# A minibinder sheet against an N-acetyltransferase domain

The site on this target, an N-acetyltransferase domain-containing protein, poses a mixed chemical problem. A helix and a neighbouring strand present small side chains, polar groups and exposed backbone, with charged residues nearby. A binder has to displace water from this surface while compensating the polar groups it covers. Here the candidate is a 65-residue minibinder that approaches with its strands and their adjoining loops.

Target sequence: MLVTTTYLEQRSPDDIRPAKAPAEPIDVVRAENPTPEFTRFLYATVGGDWFWVDRLTWSHDQWVERLAKPMVEVWVAWSGGTPAGYVEFIGRSAEDTAVTSDPAPPSTSDTIQLEIASFGLLPGFLGRGIGGHLLTVGCQRAWSVHERWPGVPPVGRVWLHTCSLDGPAALGNYQARGFTPYHTKQTDEAMPPRTPGSWPGPSTSDGQLQT

Starting binder sequence: MPKKEYKKFKTEEEARKFALDLLAEEYGLPYDEERDLQFVKDDRVIVTLFYDDDEDVYVVQIERL

All structures and outcomes described here are computed predictions, not experimental measurements.

In the starting model, the binder's third strand lies against the target helix around Q175 and A176. The binder's F39, K41 and Q61 meet the target strand running from T180 to T184, while its first strand faces the target's D15 and R17. Each variant makes one change to the running best, which is initially the starting design.

## Along the target's strand

With F39→M, the binder is predicted to end up binding better. This loop position rests against the target's P181, Y182, H183 and T184, and methionine touches the same residues as phenylalanine. Elsewhere, the binder's K4 gains packing against the target's D15. The contacts do not clearly explain the gain, though a flexible chain may follow the strand's contour better than a rigid ring. M39 is carried forward.

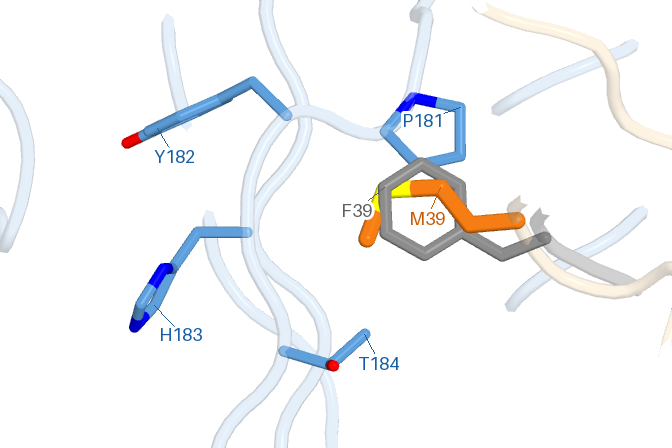
F39→M beside target residues P181, Y182, H183 and T184, with the old side chain in gray, the new one in orange and the target's residues in blue. Only one of the repeated predictions is pictured each time, with dashes for its possible hydrogen bonds; the text goes by what most predictions agree on, which may be fewer bonds.

According to the structural model, M39→V decreases binding to the target. Where methionine lies along the target's P181 to T184, the valine variant cannot be placed reliably, so its contacts are unknown. Valine is nonpolar too, but it is short and branches next to the backbone, which suggests that this position needs reach. Methionine stays.

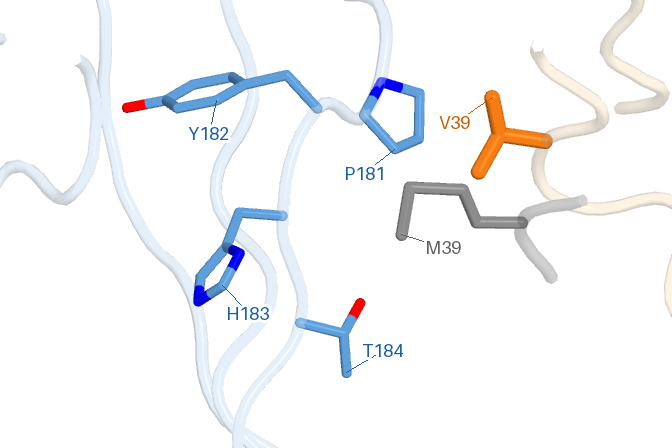
M39→V, shown with the target's P181, Y182, H183 and T184.

Variant K41→Q behaves in the prediction as a compromised binder. Lysine, on the binder's second strand, donates a hydrogen bond to the backbone of the target's Y182; with glutamine, the arrangement of the complex is uncertain. Glutamine can also donate a hydrogen bond, but being shorter and neutral it may be a poorer partner for that backbone. K41 is retained.

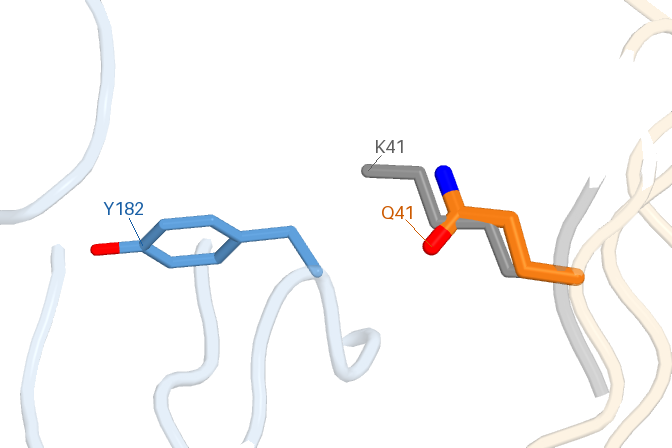
K41→Q next to the target's Y182.

## The sheet face at target residues Q175 and T180

For Q61→F, predicted affinity shows a large improvement over the running best. Glutamine, on the binder's fourth strand, both touches the target's T180 and hydrogen-bonds to it. Phenylalanine keeps only the packing. The binder's K4 also loses its hydrogen bonds to the target's T180 and G178 backbone, along with its packing against D15.

The design therefore improves while giving up polar contacts. A plausible reading is that hydrogen bonds near solvent earn little, because water can supply them too, whereas a ring covering the nonpolar part of a threonine buries useful surface. F61 joins M39 in the running best.

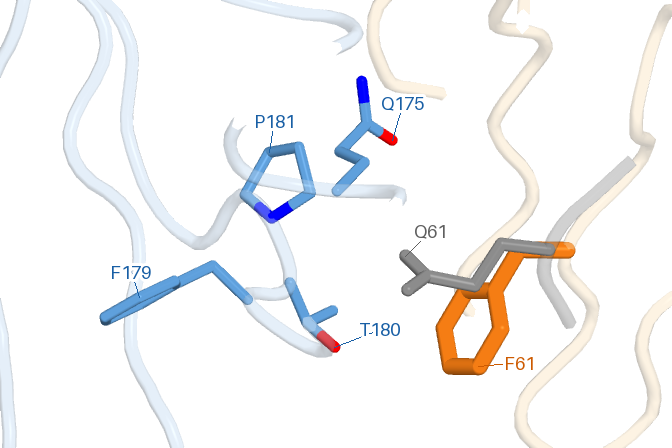
Q61→F among target residues Q175, F179, T180 and P181.

In the F50→L variant, modelled recognition of the target is far poorer. The ring of F50 projects from the binder's third strand onto the target's G172, Q175 and A176, and the leucine variant has no dependable docking arrangement. Glycine and alanine a turn apart leave a low, flat patch on a helix, which probably suits a broad ring better than a forked aliphatic chain. The change is dropped.

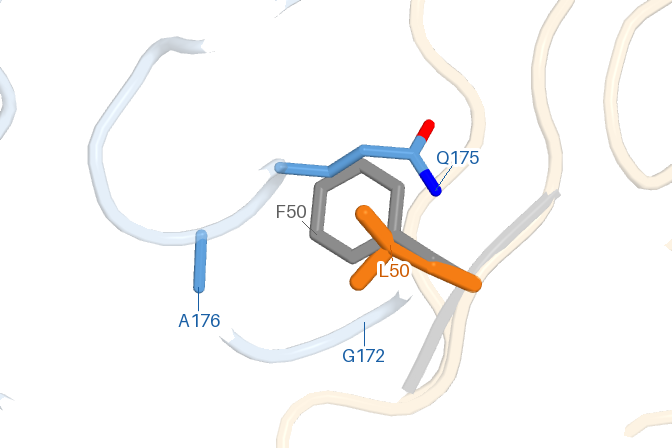
F50→L, with the variant laid onto the earlier design's pose beside the target's G172, Q175 and A176.

In the F61→A variant, the binder's hold on the target is expected to be much weaker. Alanine makes no persistent target contact where phenylalanine covers T180. The binder's K4 recovers its hydrogen bond to that threonine, but this apparently cannot make up for the missing ring. F61 stays.

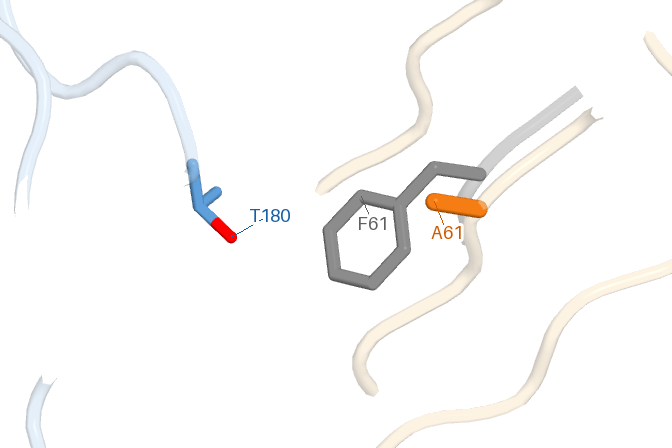
F61→A opposite the target's T180.

As for E63→K, the binder ends up binding worse in the model. In the running best, this fourth-strand glutamate forms a salt bridge with the target's R11. Lysine loses the pairing and only grazes the target's E9 and T180. The binder's I46 also comes away from T180, while its M39 gains contact with the target's T184. Reversing a charge that faces an arginine is the likeliest cost, and E63 is kept.

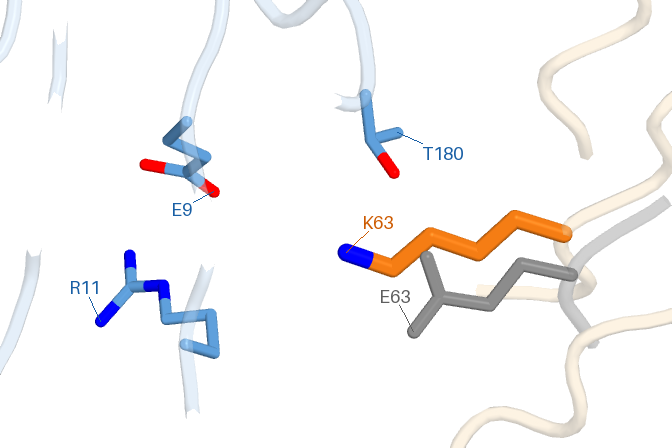
E63→K with target residues E9, R11 and T180.

## The binder's first strand

The structural model has Y6→Q sharply decreasing binding to the target. Tyrosine lies against the target's R17, whereas glutamine finds no lasting contact. An aromatic ring is a good partner for arginine, since it can cover either the aliphatic stem or the flat, charged tip. A small amide presumably offers too little surface for that job, and the running best keeps Y6.

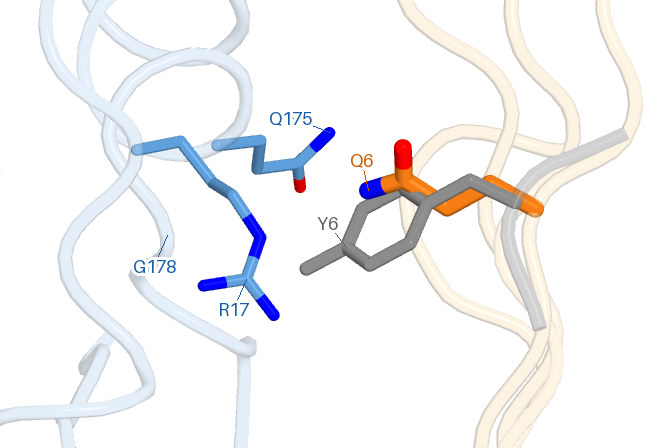
Y6→Q near the target's R17, Q175 and G178.

Variant Y6→R is predicted to behave as a weaker binder. Arginine preserves the packing against the target's R17 but brings a positive charge close to it. The loss is smaller than with glutamine, which would fit the retained packing being worth something while the like charges exact a price. This change is also set aside.

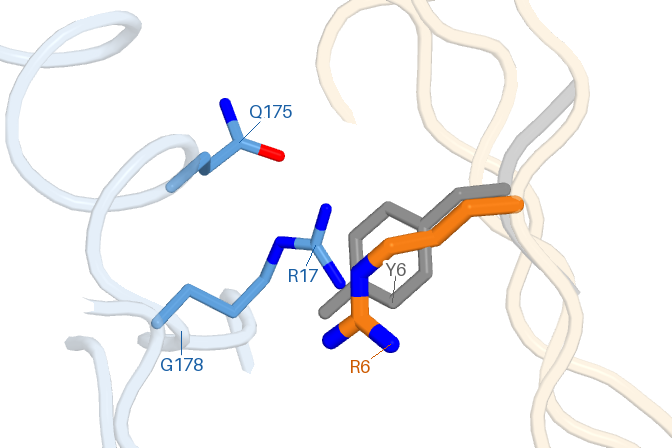
Y6→R, drawn with target residues R17, Q175 and G178.

## The patches at target residues G172 and T180

For F50→T, computed affinity declines steeply from the running best. The phenylalanine that covers the target's G172, Q175 and A176 is gone, and the model offers no trustworthy placement for the variant. Threonine is generally comfortable in a strand, so the trouble more likely lies in its small, partly polar side chain than in the binder's fold. F50 remains.

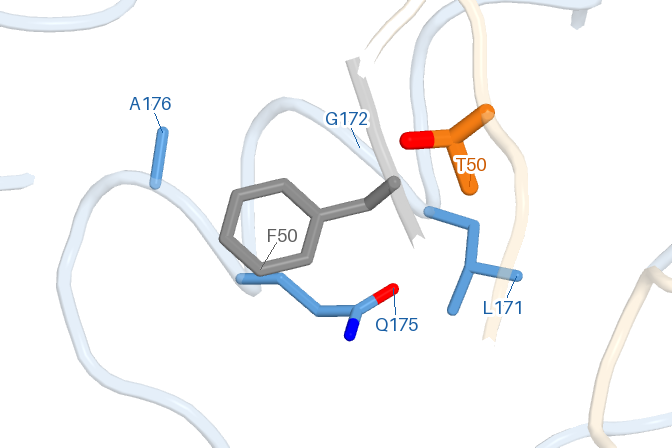
F50→T beside the target's L171, G172, Q175 and A176.

With F50→K, predicted recognition of the target is much poorer. Again the complex is too uncertain for new contacts to be read. Lysine has length, but it lacks a flat face and would bring a charge onto an uncharged patch of helix. Taken with leucine and threonine, it suggests that the shape of the ring matters as well as its hydrophobicity. The running best is unchanged.

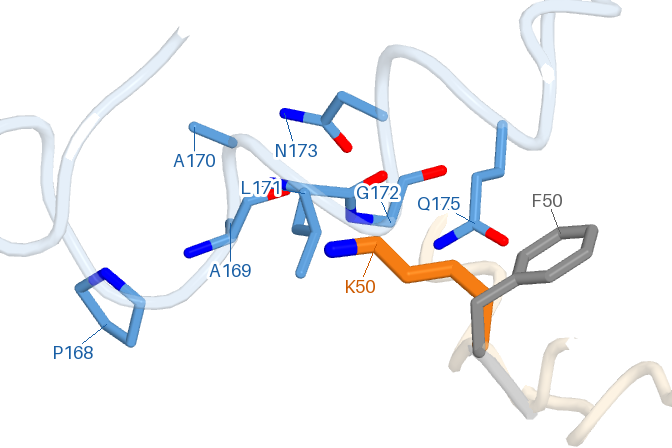
F50→K, with the variant superimposed on the earlier design's pose beside target residues P168 to N173 and Q175.

In the F61→S variant, the binder's modelled hold on the target is far weaker. Serine, like alanine, gives up the packing on the target's T180 and keeps no stable contact of its own. The binder's K4 regains hydrogen bonds to T180 and to the backbone of the target's G178. Once more those bonds seem a poor exchange for covering the threonine, and phenylalanine is retained.

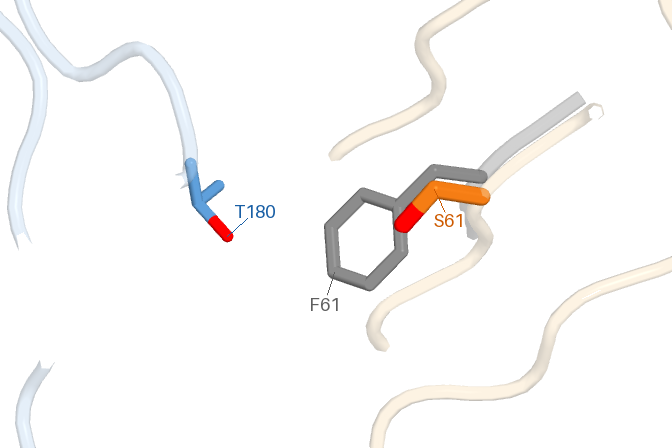
F61→S facing target residue T180.

## The target's basic residues

As for K8→Y, the binder is expected to bind better. Lysine on the binder's first strand puts a positive charge close to the target's R17, and tyrosine replaces it with a hydrogen bond to the same arginine. A binder loop also shifts its contacts: D54 loses its packing and backbone-mediated hydrogen bonds with the target's K20, while E55 gains a salt bridge to that lysine.

Relief of repulsion is a natural explanation, although this variant cannot separate it from the new hydrogen bond or the loop adjustment. Y8 is carried forward with M39 and F61.

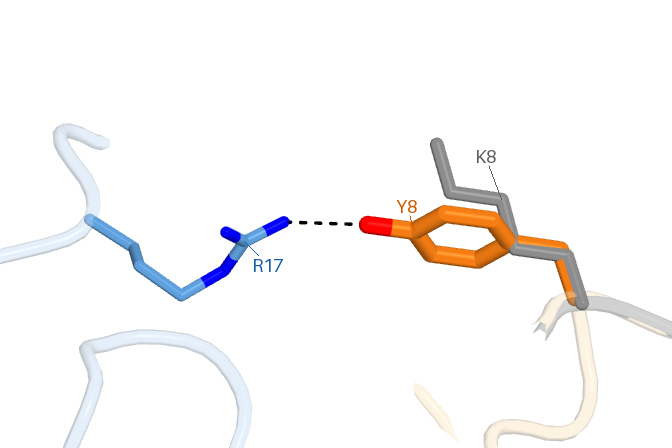
K8→Y alongside the target's R17.

According to the model, D54→N greatly decreases binding to the target. In the running best, this loop aspartate forms a salt bridge with the target's R177. Asparagine loses that bridge and instead rests against the target's K20, hydrogen-bonding to it through the binder backbone. Since the two side chains are nearly the same size and shape, the result points to the negative charge as the important feature. D54 stays.

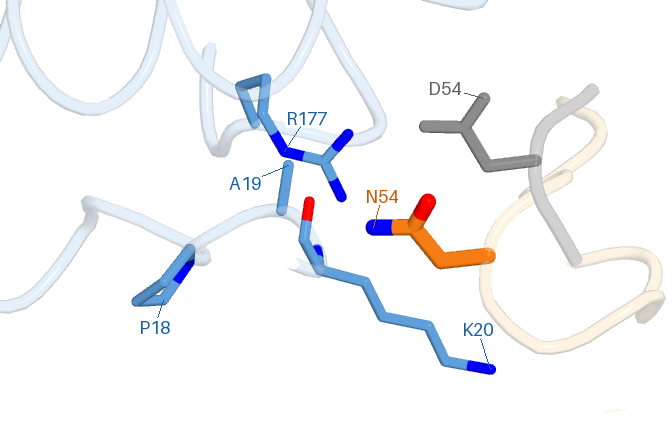
D54→N with target residues P18, A19, K20 and R177.

## Side chains over target residues T180 to T184

Variant F61→M behaves as a compromised binder in the calculation. Methionine still lies against the target's T180, and the binder's K4 regains its packing on the target's D15 and its hydrogen bonds to T180 and the G178 backbone. However, the binder's I46 leaves T180, and its K41 loses the bond to the target's Y182 backbone. The decline is milder than with alanine or serine, so nonpolar bulk seems to do part of the job, with the ring perhaps seating its neighbours better. F61 is kept.

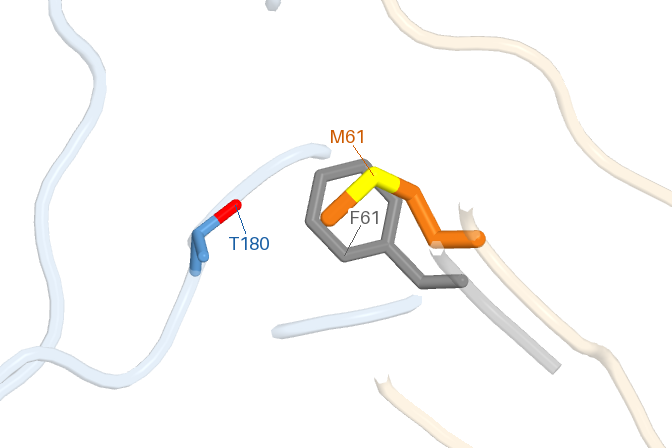
F61→M against the target's T180.

For M39→W, predicted affinity falls below that of the running best. Tryptophan keeps methionine's contacts with the target's P181, Y182 and H183 and also reaches T184, while the binder's D52 gains a salt bridge to the target's R177. Against that, the binder's Q38, K41 and I46 lose their respective contacts with the target's L171, Y182 and T180. The bulky ring may be accommodated only at the expense of the surrounding fit. Methionine, also preferred to phenylalanine and valine, remains.

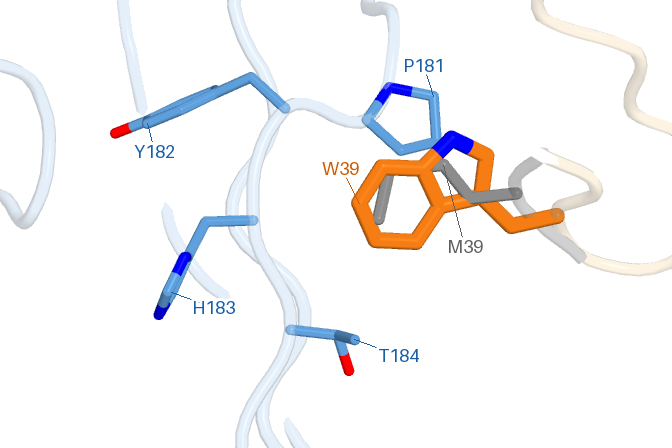
M39→W along target residues P181, Y182, H183 and T184.

## Around target residues R17 and Q175

In the Y6→V variant, computed recognition of the target is far poorer. The tyrosine that leans on the target's R17 is removed, and no reliable bound arrangement emerges. Valine is hydrophobic and favors strands, but it is probably too short to cover the arginine. With the glutamine and arginine results, this argues for a large, uncharged ring, and Y6 is retained.

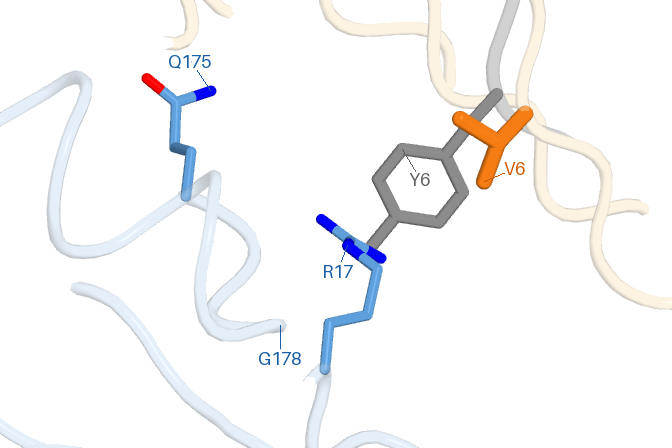
Y6→V shown with the target's R17, Q175 and G178.

With T48→S, the binder's hold on the target is predicted to be much weaker. Threonine, on the binder's third strand, hydrogen-bonds to the target's Q175 and nestles against P181. Serine keeps the hydrogen bond but loses the proline contact, and the binder's I46 no longer touches the target's T180. The side chains differ by just a methyl group, which likely fills space beside the proline and may also steady the strand through its branching. T48 stays.

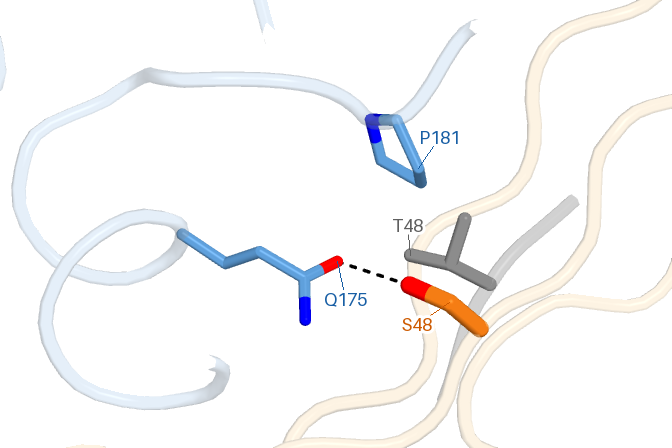
T48→S with the target's Q175 and P181.

## What this target wants from a binder

The best design of the run carries K8→Y/F39→M/Q61→F. It is predicted to bind far better than the starting design, and its interface is modelled with confidence.

Final binder sequence: MPKKEYKYFKTEEEARKFALDLLAEEYGLPYDEERDLQMVKDDRVIVTLFYDDDEDVYVVFIERL

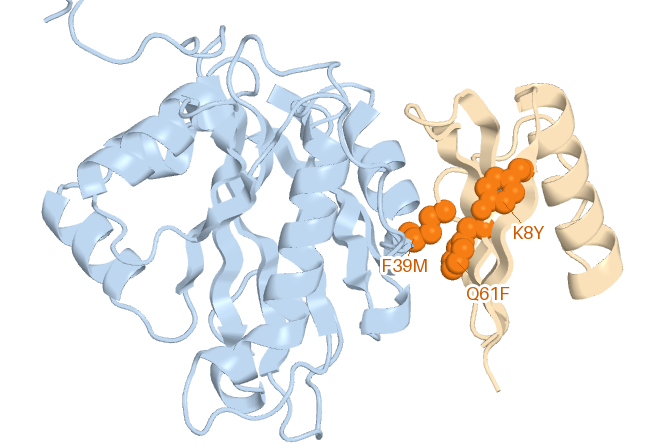
The whole final complex, with the target in pale blue, the binder in pale orange and the side chains changed by K8→Y/F39→M/Q61→F as orange spheres.

The predictions favor a sheet that covers the target's small side chains with aromatic rings: phenylalanine at binder position 50 over G172, Q175 and A176, and at position 61 over T180. Binder position 48 is best served by threonine, whose hydroxyl and methyl suit the target's Q175 and P181. Along the target strand, the preferred binder residues are a long, flexible methionine at 39 and a lysine at 41 that reaches the backbone.

Around that core, the predictions favor partners for the target's arginines. R17 is best met by tyrosines at binder positions 6 and 8, while R177 and R11 call for the negative charges of the binder's D54 and E63.

In the binder, the models disfavor positive charge at 6, 8 or 63, a neutral amide at 41 or 54, and either a short branched chain or a bulky ring at 39. The steepest predicted losses come from replacing the ring at 50, putting small side chains at 6 or 61, trimming T48 to serine and neutralizing D54. Keeping or regaining a hydrogen bond does not offset the packing lost at 48 or 61, so at the centre of this site the predictions favor close nonpolar fit first.